# Nanobody variants against a plant SUMO

Target, a small ubiquitin-related modifier (SUMO) from land plants: MSATGNVGGGGPEEDKKPADQANHINLKVKGQDGNEVFFRIKRSTQMRKLMNAYCDRQSVDLNSIAFLFDGRRLRGEQTPDELEMEDGDEIDAMLHQTGGAE

Starting nanobody: DVQLVESGGGLVQPGGSLRLSCAASGFSISYFAMGWFRQAPGKEREFIGGIDEDGDVTYYAVSVKGRFTISRDNSKNTLYLQMNSLRPEDTAVYYCAAWKLDGDTGRIIISYWGQGTLVTVSS

Backbone model:
């Protein structure tokens, strides 16, 4: 879009990498204790990578945590694109009783 | 023979920027998740953010979200931390660390630690 009419002179700034930002999304994961972890991932990245990183940081078993987006449980093979996530979206991390732990 | 060496620390004014590097020798970082920790005087060591082995995922504690950016260059065997909008409370010794992702133990077990680099944010 060189001199197209949809840019009113406030076009893209040169000090950023628009292509990298377009392929990535920022997500917040909020635990039941109020703890928040801020992720930046590609829109094509499987959510399992986020889930693993969250659980490793929290020292919890992945099987003990349910990740919820918009009221629905996430599966590890899903991607932000498949879930139609937008930048700044929130994921809730909730302990679900898996037995053997309080 | 295995070493992580941080560099780039120093004195910077509030609002300033600083870029830390962590160069690995004796092993390839391409097989490890990596991240940054910091420890201010009299405080516990704080995990501030991490990055997976191929750079697809970065993640940050609330204390640094939006101000710090972690990146890696596996071809240079180096991890980076770009710190912007620095505050006096960011003053700490910053440590680089590497760990494996294949443990579902519920704990990060650090395989390698750096020796640390001091960042001081003061007028």
């Amino acid at each position: 879009m060189s001199a197209t009419g949809n840019v009113g002179g406030g076009g893209p700034e040169e000090d950023k990498k628009p292509a990298d930002q377009a392929n990535h999304i920022n997500l917040k994961v909020k635990g039941q204790d109020g703890n928040e972890v801020f992720f930046r991932i590609k829109r094509s990245t499987q959510m399992r990578k986020l889930m693993n990183a969250y659980c490793d940081r929290q020292s919890v078993d992945l099987n003990s945590i349910a990740f919820l987006f918009d009221g629905r449980r996430l599966r590890g093979e899903q991607t932000p694109d498949e879930l139609e996530m937008e930048d700044g979206d929130e994921i809730d991390a909730m302990l679900h009783q898996t037995g053997g732990a309080e | 023979d295995v070493q992580l060496v941080e560099s780039g620390g120093g004195l910077v004014q509030p609002g300033g920027s600083l870029r830390l590097s962590c160069a690995a020798s004796g092993f390839s970082i391409s097989y490890f998740a990596m991240g940054w920790f910091r420890q201010a005087p009299g405080k516990e060591r704080e995990f501030i953010g991490g990055i997976d082995e191929d750079g697809d995922v970065t993640y940050y504690a609330v204390s640094v979200k939006g101000r710090f950016t972690i990146s890696r260059d596996n071809s240079k065997n180096t991890l980076y931390l770009q710190m912007n909008s620095l505050r006096p409370e960011d003053t700490a010794v910053y440590y680089c660390a590497a760990w494996k992702l294949d443990g579902d133990t519920g704990r990060i077990i650090i395989s390698y630690w750096g020796q640390g680099t001091l960042v001081t944010v003061s007028s």

The site spanned a target strand, V37 to K42, and the neighboring helix, K49 to R57. The binder's CDR2 and adjoining framework paired with the strand and packed on its hydrophobic residues, while CDR3 reached the helix. Numbering is sequential along each chain, not by an antibody scheme. All structures and shifts in binding were computed, and none was checked by experiment.

## I108→F

In the starting design, the first reference, CDR3 residue I108 rested against target D56. Phenylalanine was expected to enhance affinity and was carried forward. It kept that contact and added a hydrogen bond from its backbone to the same aspartate, perhaps by seating the loop differently.

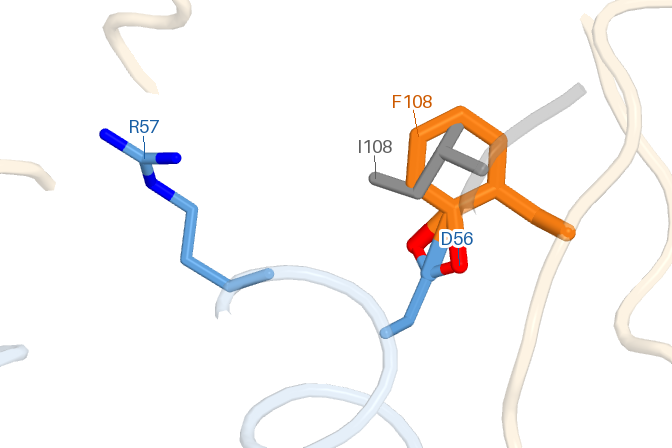
I108→F near target D56 and R57, with the old side chain gray, the new one orange and target residues blue. Only one of the repeated predictions is pictured each time, with dashes for its possible hydrogen bonds; the text counts only contacts that most of the models share.

## F108→R

Binder F108, packed and hydrogen-bonded against target D56, became arginine. The mutation was expected to reduce affinity, so F108 stayed. Arginine kept both interactions and added a salt bridge to that aspartate, leaving the loss in this background unexplained.

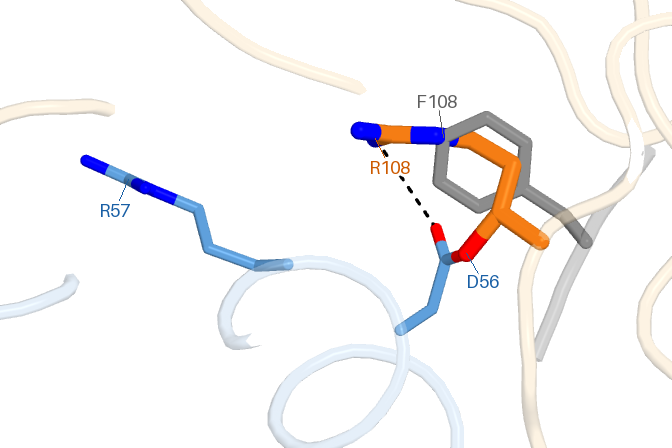
F108→R beside target D56 and R57.

## T58→Y/L101→N

T58 in CDR2 paired backbone to backbone with target R40, and L101 in CDR3 lay against target N52 and D56. A large reduction in affinity was predicted, and the reference stood. The mutant could not be placed reliably on the target. Disturbed strand pairing or lost leucine packing could have contributed.

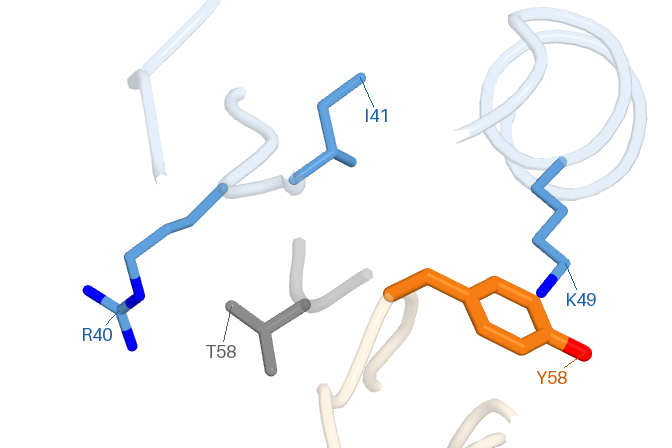
T58→Y with target R40, I41 and K49.

## D56→Q

The binder's own D56, in CDR2, formed salt bridges with target K42 and K49. Glutamine was expected to reduce affinity and was not kept. It preserved a backbone hydrogen bond to target K42, bonded to T45 and touched K49, but these neutral contacts probably could not replace the charge pairing.

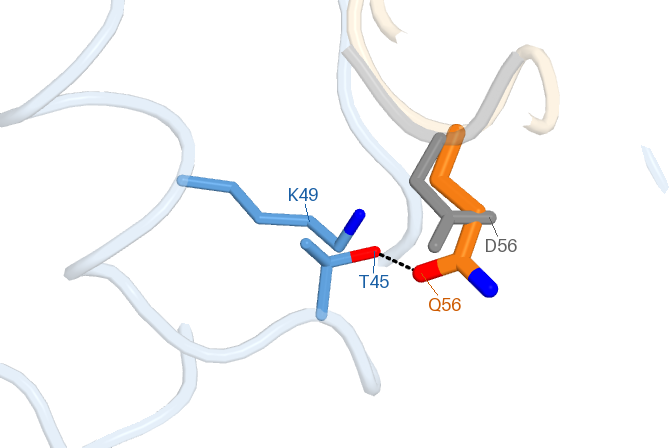
Binder D56→Q near target T45 and K49, with the old binder laid onto the new pose.

## T58→N/R107→S

Binder T58 paired with target R40, while R107 in CDR3 only grazed target D56. Predicted affinity fell, and neither mutation was retained. N58 kept the backbone bond, and S107 made no lasting contact. Threonine's branched side chain may suit strand geometry better, though the two effects were not separated.

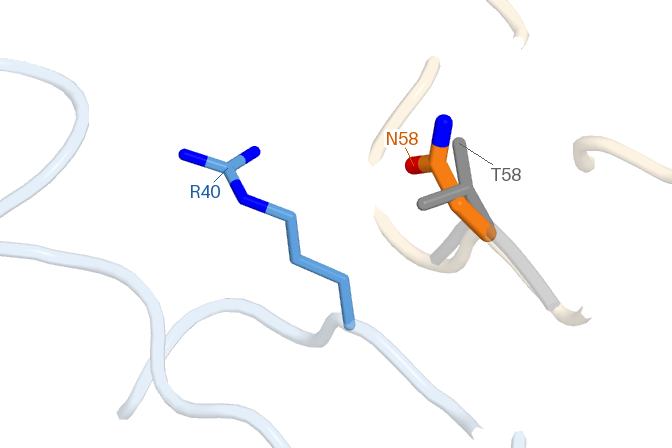
T58→N beside target R40.

## W99→D

W99 in CDR3 made only marginal contact with target D56. Aspartate was expected to enhance affinity, and this mutant became the reference. D99 put a like charge near target D56, normally a penalty, but binder F108 gained packing against target N52. Removing the bulky indole may have let the loop settle better.

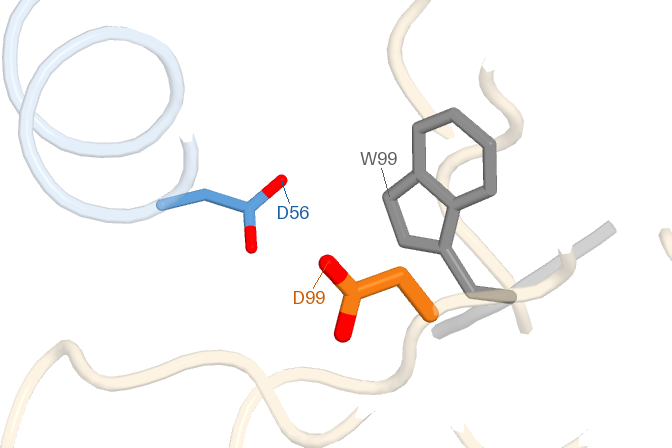
W99→D near target D56.

## I110→E

I110 in CDR3 had no stable contact with the target. With glutamate there, affinity was expected to drop, so the reference was unchanged. E110 also stayed clear of the target, but binder F108 lost its contact with target N52, suggesting an indirect effect on the loop.

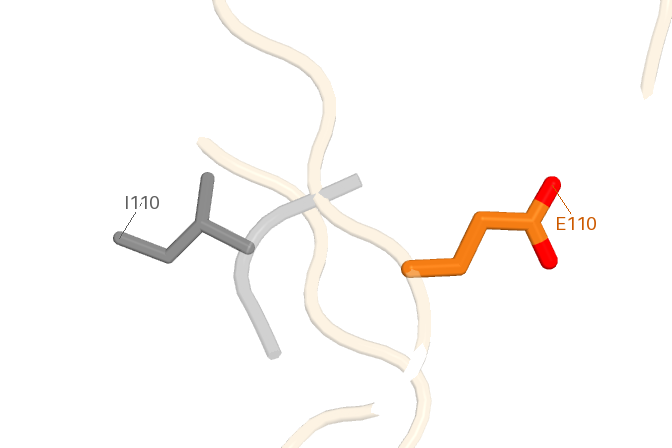
I110→E, with the old binder laid onto the new pose and no target residue close enough to draw.

## V57→E

V57 in CDR2 nestled among target F39, I41 and K49. Glutamate was expected to reduce affinity greatly and was discarded. No dependable binding pose emerged. Burying a carboxylate in this largely hydrophobic patch probably cost more than the nearby lysine could repay.

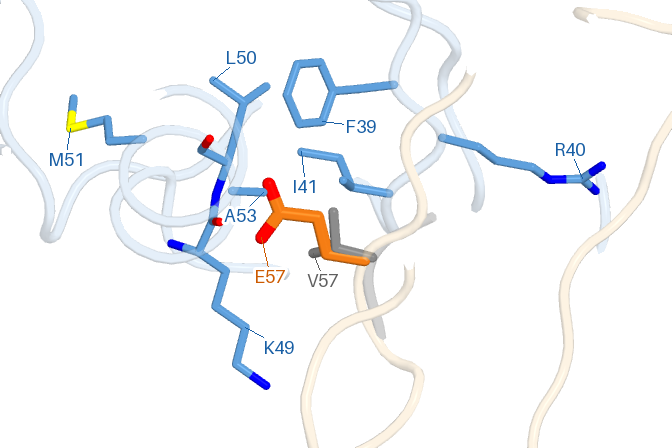
V57→E laid onto the earlier design's pose, among target residues including F39, I41 and K49.

## D52→E/Y59→L

In CDR2, D52 formed a salt bridge with target K49, and Y59 covered target V37, F39 and A53. The pair lowered predicted affinity and was set aside. E52 touched the lysine without the bridge, L59 kept the tyrosine's partners, and binder F108 lost contact with target N52. Either altered charge geometry or the smaller side chain at 59 could have been responsible.

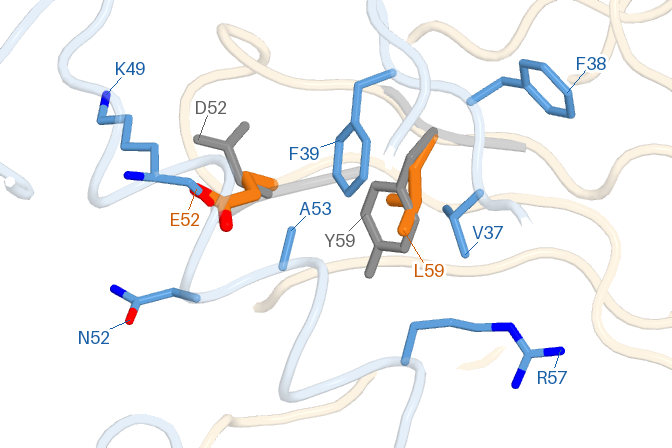
D52→E/Y59→L with target residues including V37, F39, K49 and A53.

## L101→N/G106→F

Both CDR3 residues made light contacts, L101 with target N52 and G106 with target V60 and L62. This mutant was expected to reduce affinity sharply, and the reference held. The pose shifted, with F106 lying against target L62 and N63 and N101 making no steady contact. The new packing may have come at the expense of the original fit.

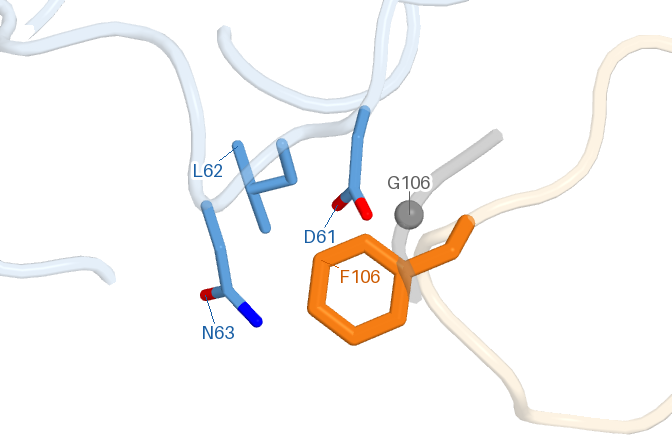
G106→F near target D61, L62 and N63.

## T58→N/T105→I

Binder T58 held its backbone bond to target R40, and T105 in CDR3 brushed target D61. Affinity was predicted to fall steeply, so both mutations were dropped. Without a trustworthy pose, the cause remained uncertain. Every mutant replacing T58 had fared worse, but each carried a second mutation.

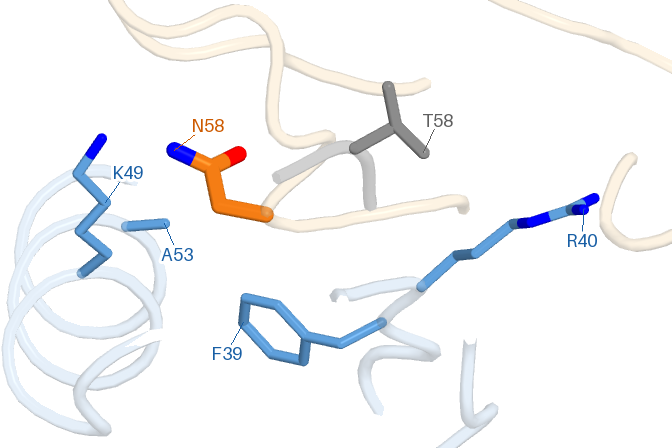
T58→N laid onto the earlier design's pose, with target F39, R40, K49 and A53.

## F108→R/I110→E

Binder F108 lay against target N52 and D56, while I110 had no steady partner. Together, the mutations were expected to enhance affinity, and both joined W99→D in the reference.

In a shifted pose, R108 formed a salt bridge with target D56 and hydrogen bonds to its backbone and to target S59. Binder D99 and L101 also gained packing against that aspartate, while E110 remained out of contact. Each mutation had been unfavorable alone, although F108→R had been tried before W99→D. The arginine's benefit may therefore have depended on E110, D99 or both.

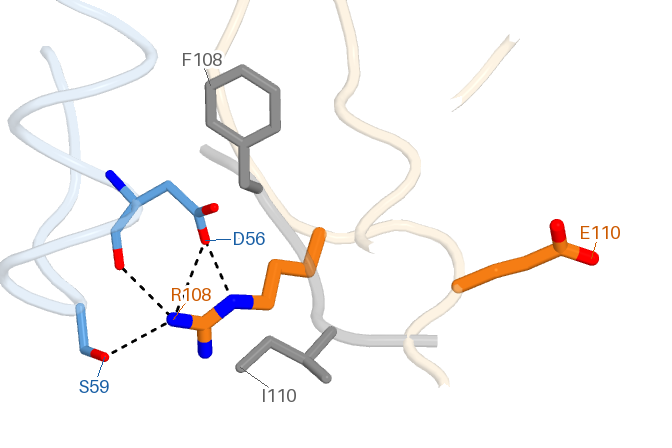
F108→R/I110→E with target D56 and S59, the old binder laid onto the new pose.

## G103→S

G103 in CDR3 made no persistent target contact. Serine was expected to leave affinity about the same, and glycine was retained. S103 found no partner either, consistent with a position outside the interface.

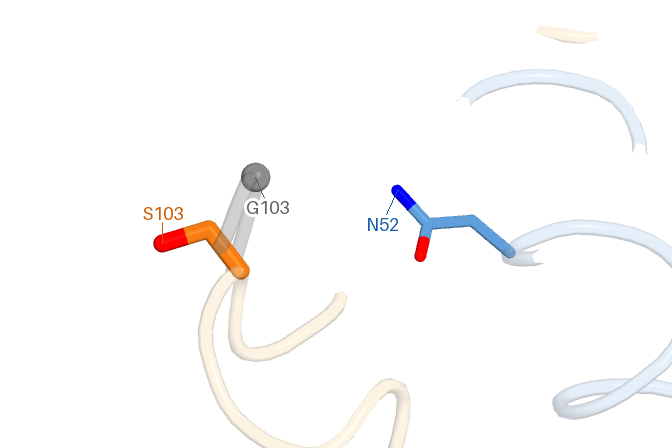
G103→S with target N52.

## D54→E

D54 in CDR2 formed a salt bridge with target K49. Predicted affinity was essentially unchanged by glutamate, and the reference kept D54. The bridge survived, suggesting that this position tolerated a longer acidic side chain.

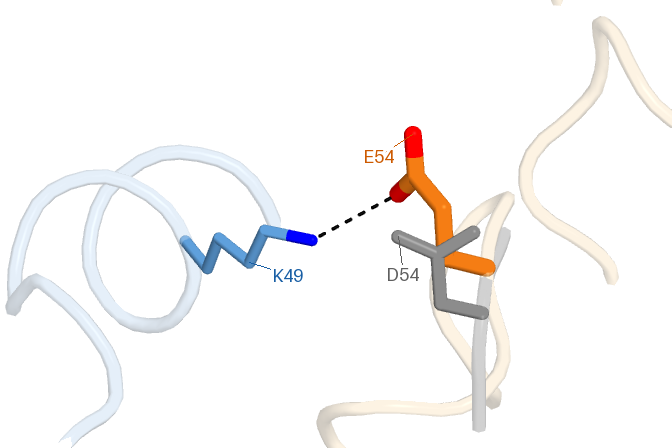
D54→E beside target K49.

## D56→H/T105→W

Binder D56 bridged to target K42 and K49, while T105 skimmed target L62. A large loss of affinity was expected, and the mutant was not adopted. H56 made only glancing contacts with target R40, I41 and K42, as did W105 with target N52, L62 and N63. Lost salt bridges were a likely cause, as with D56→Q, though the tryptophan may have contributed.

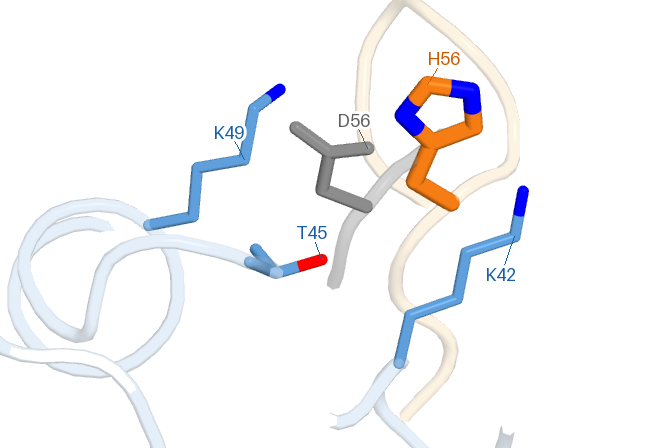
Binder D56→H near target K42, T45 and K49.

## A33→I/G106→R

A33 in CDR1 had no stable target contact, and G106 in CDR3 just reached target N52. The combination was expected to enhance affinity and became the reference. R106 packed against target N52 and formed a salt bridge with target D56, which I33 touched lightly. Binder D99 lost both its packing and its like-charge contact with that aspartate, and binder D52 lost its bridge to target K49. Better charge matching around target D56 plausibly outweighed the losses, but neither mutation was tested alone.

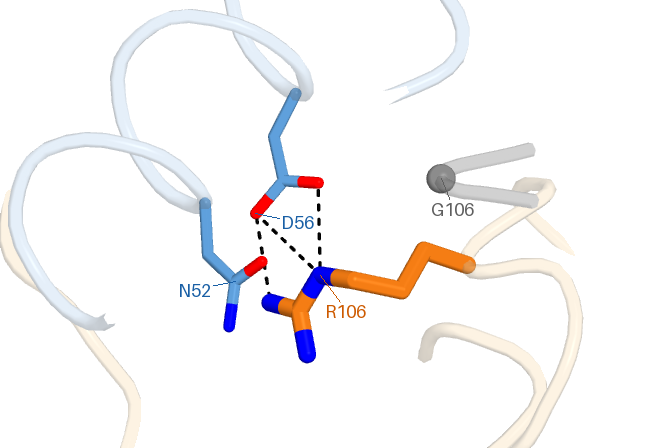
G106→R with target N52 and D56, the old binder laid onto the new pose.

## A33→I/W99→D/G106→R/I108→R/I110→E

Best design overall: DVQLVESGGGLVQPGGSLRLSCAASGFSISYFIMGWFRQAPGKEREFIGGIDEDGDVTYYAVSVKGRFTISRDNSKNTLYLQMNSLRPEDTAVYYCAADKLDGDTRRRIESYWGQGTLVTVSS

These five mutations together were expected to enhance affinity greatly over the start, and the interface was modelled with confidence.

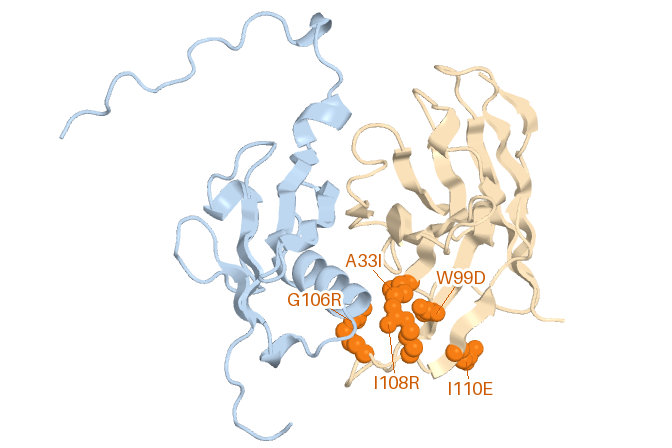
The final complex, with the target pale blue, the binder pale orange and side chains that differ from the start as orange spheres.

## What this target wants from a binder

The predictions favored keeping the core around CDR2. Binder T58 and Y60 paired with the backbone of target R40 and F38, while hydrophobic V57 and aromatic Y59 covered the surface around target F39. In the framework, V62 and K65 lay against target F38, and F47 against target R57.

They also favored complementary charges: acids at binder 54 and 56 facing target K49, with either acid tolerated at 54, and arginines at binder 106 and 108 around target D56, alongside binder L101. Both arginines arrived with partner mutations, and R108 was favored only in a loop carrying D99 and E110.

The predictions disfavored an acid at binder 57 and loss of the acid at binder 56. Less certainly, since they were tried only in pairs, replacements of binder T58 or L101 and bulky hydrophobic residues at 105 or 106 also appeared best avoided.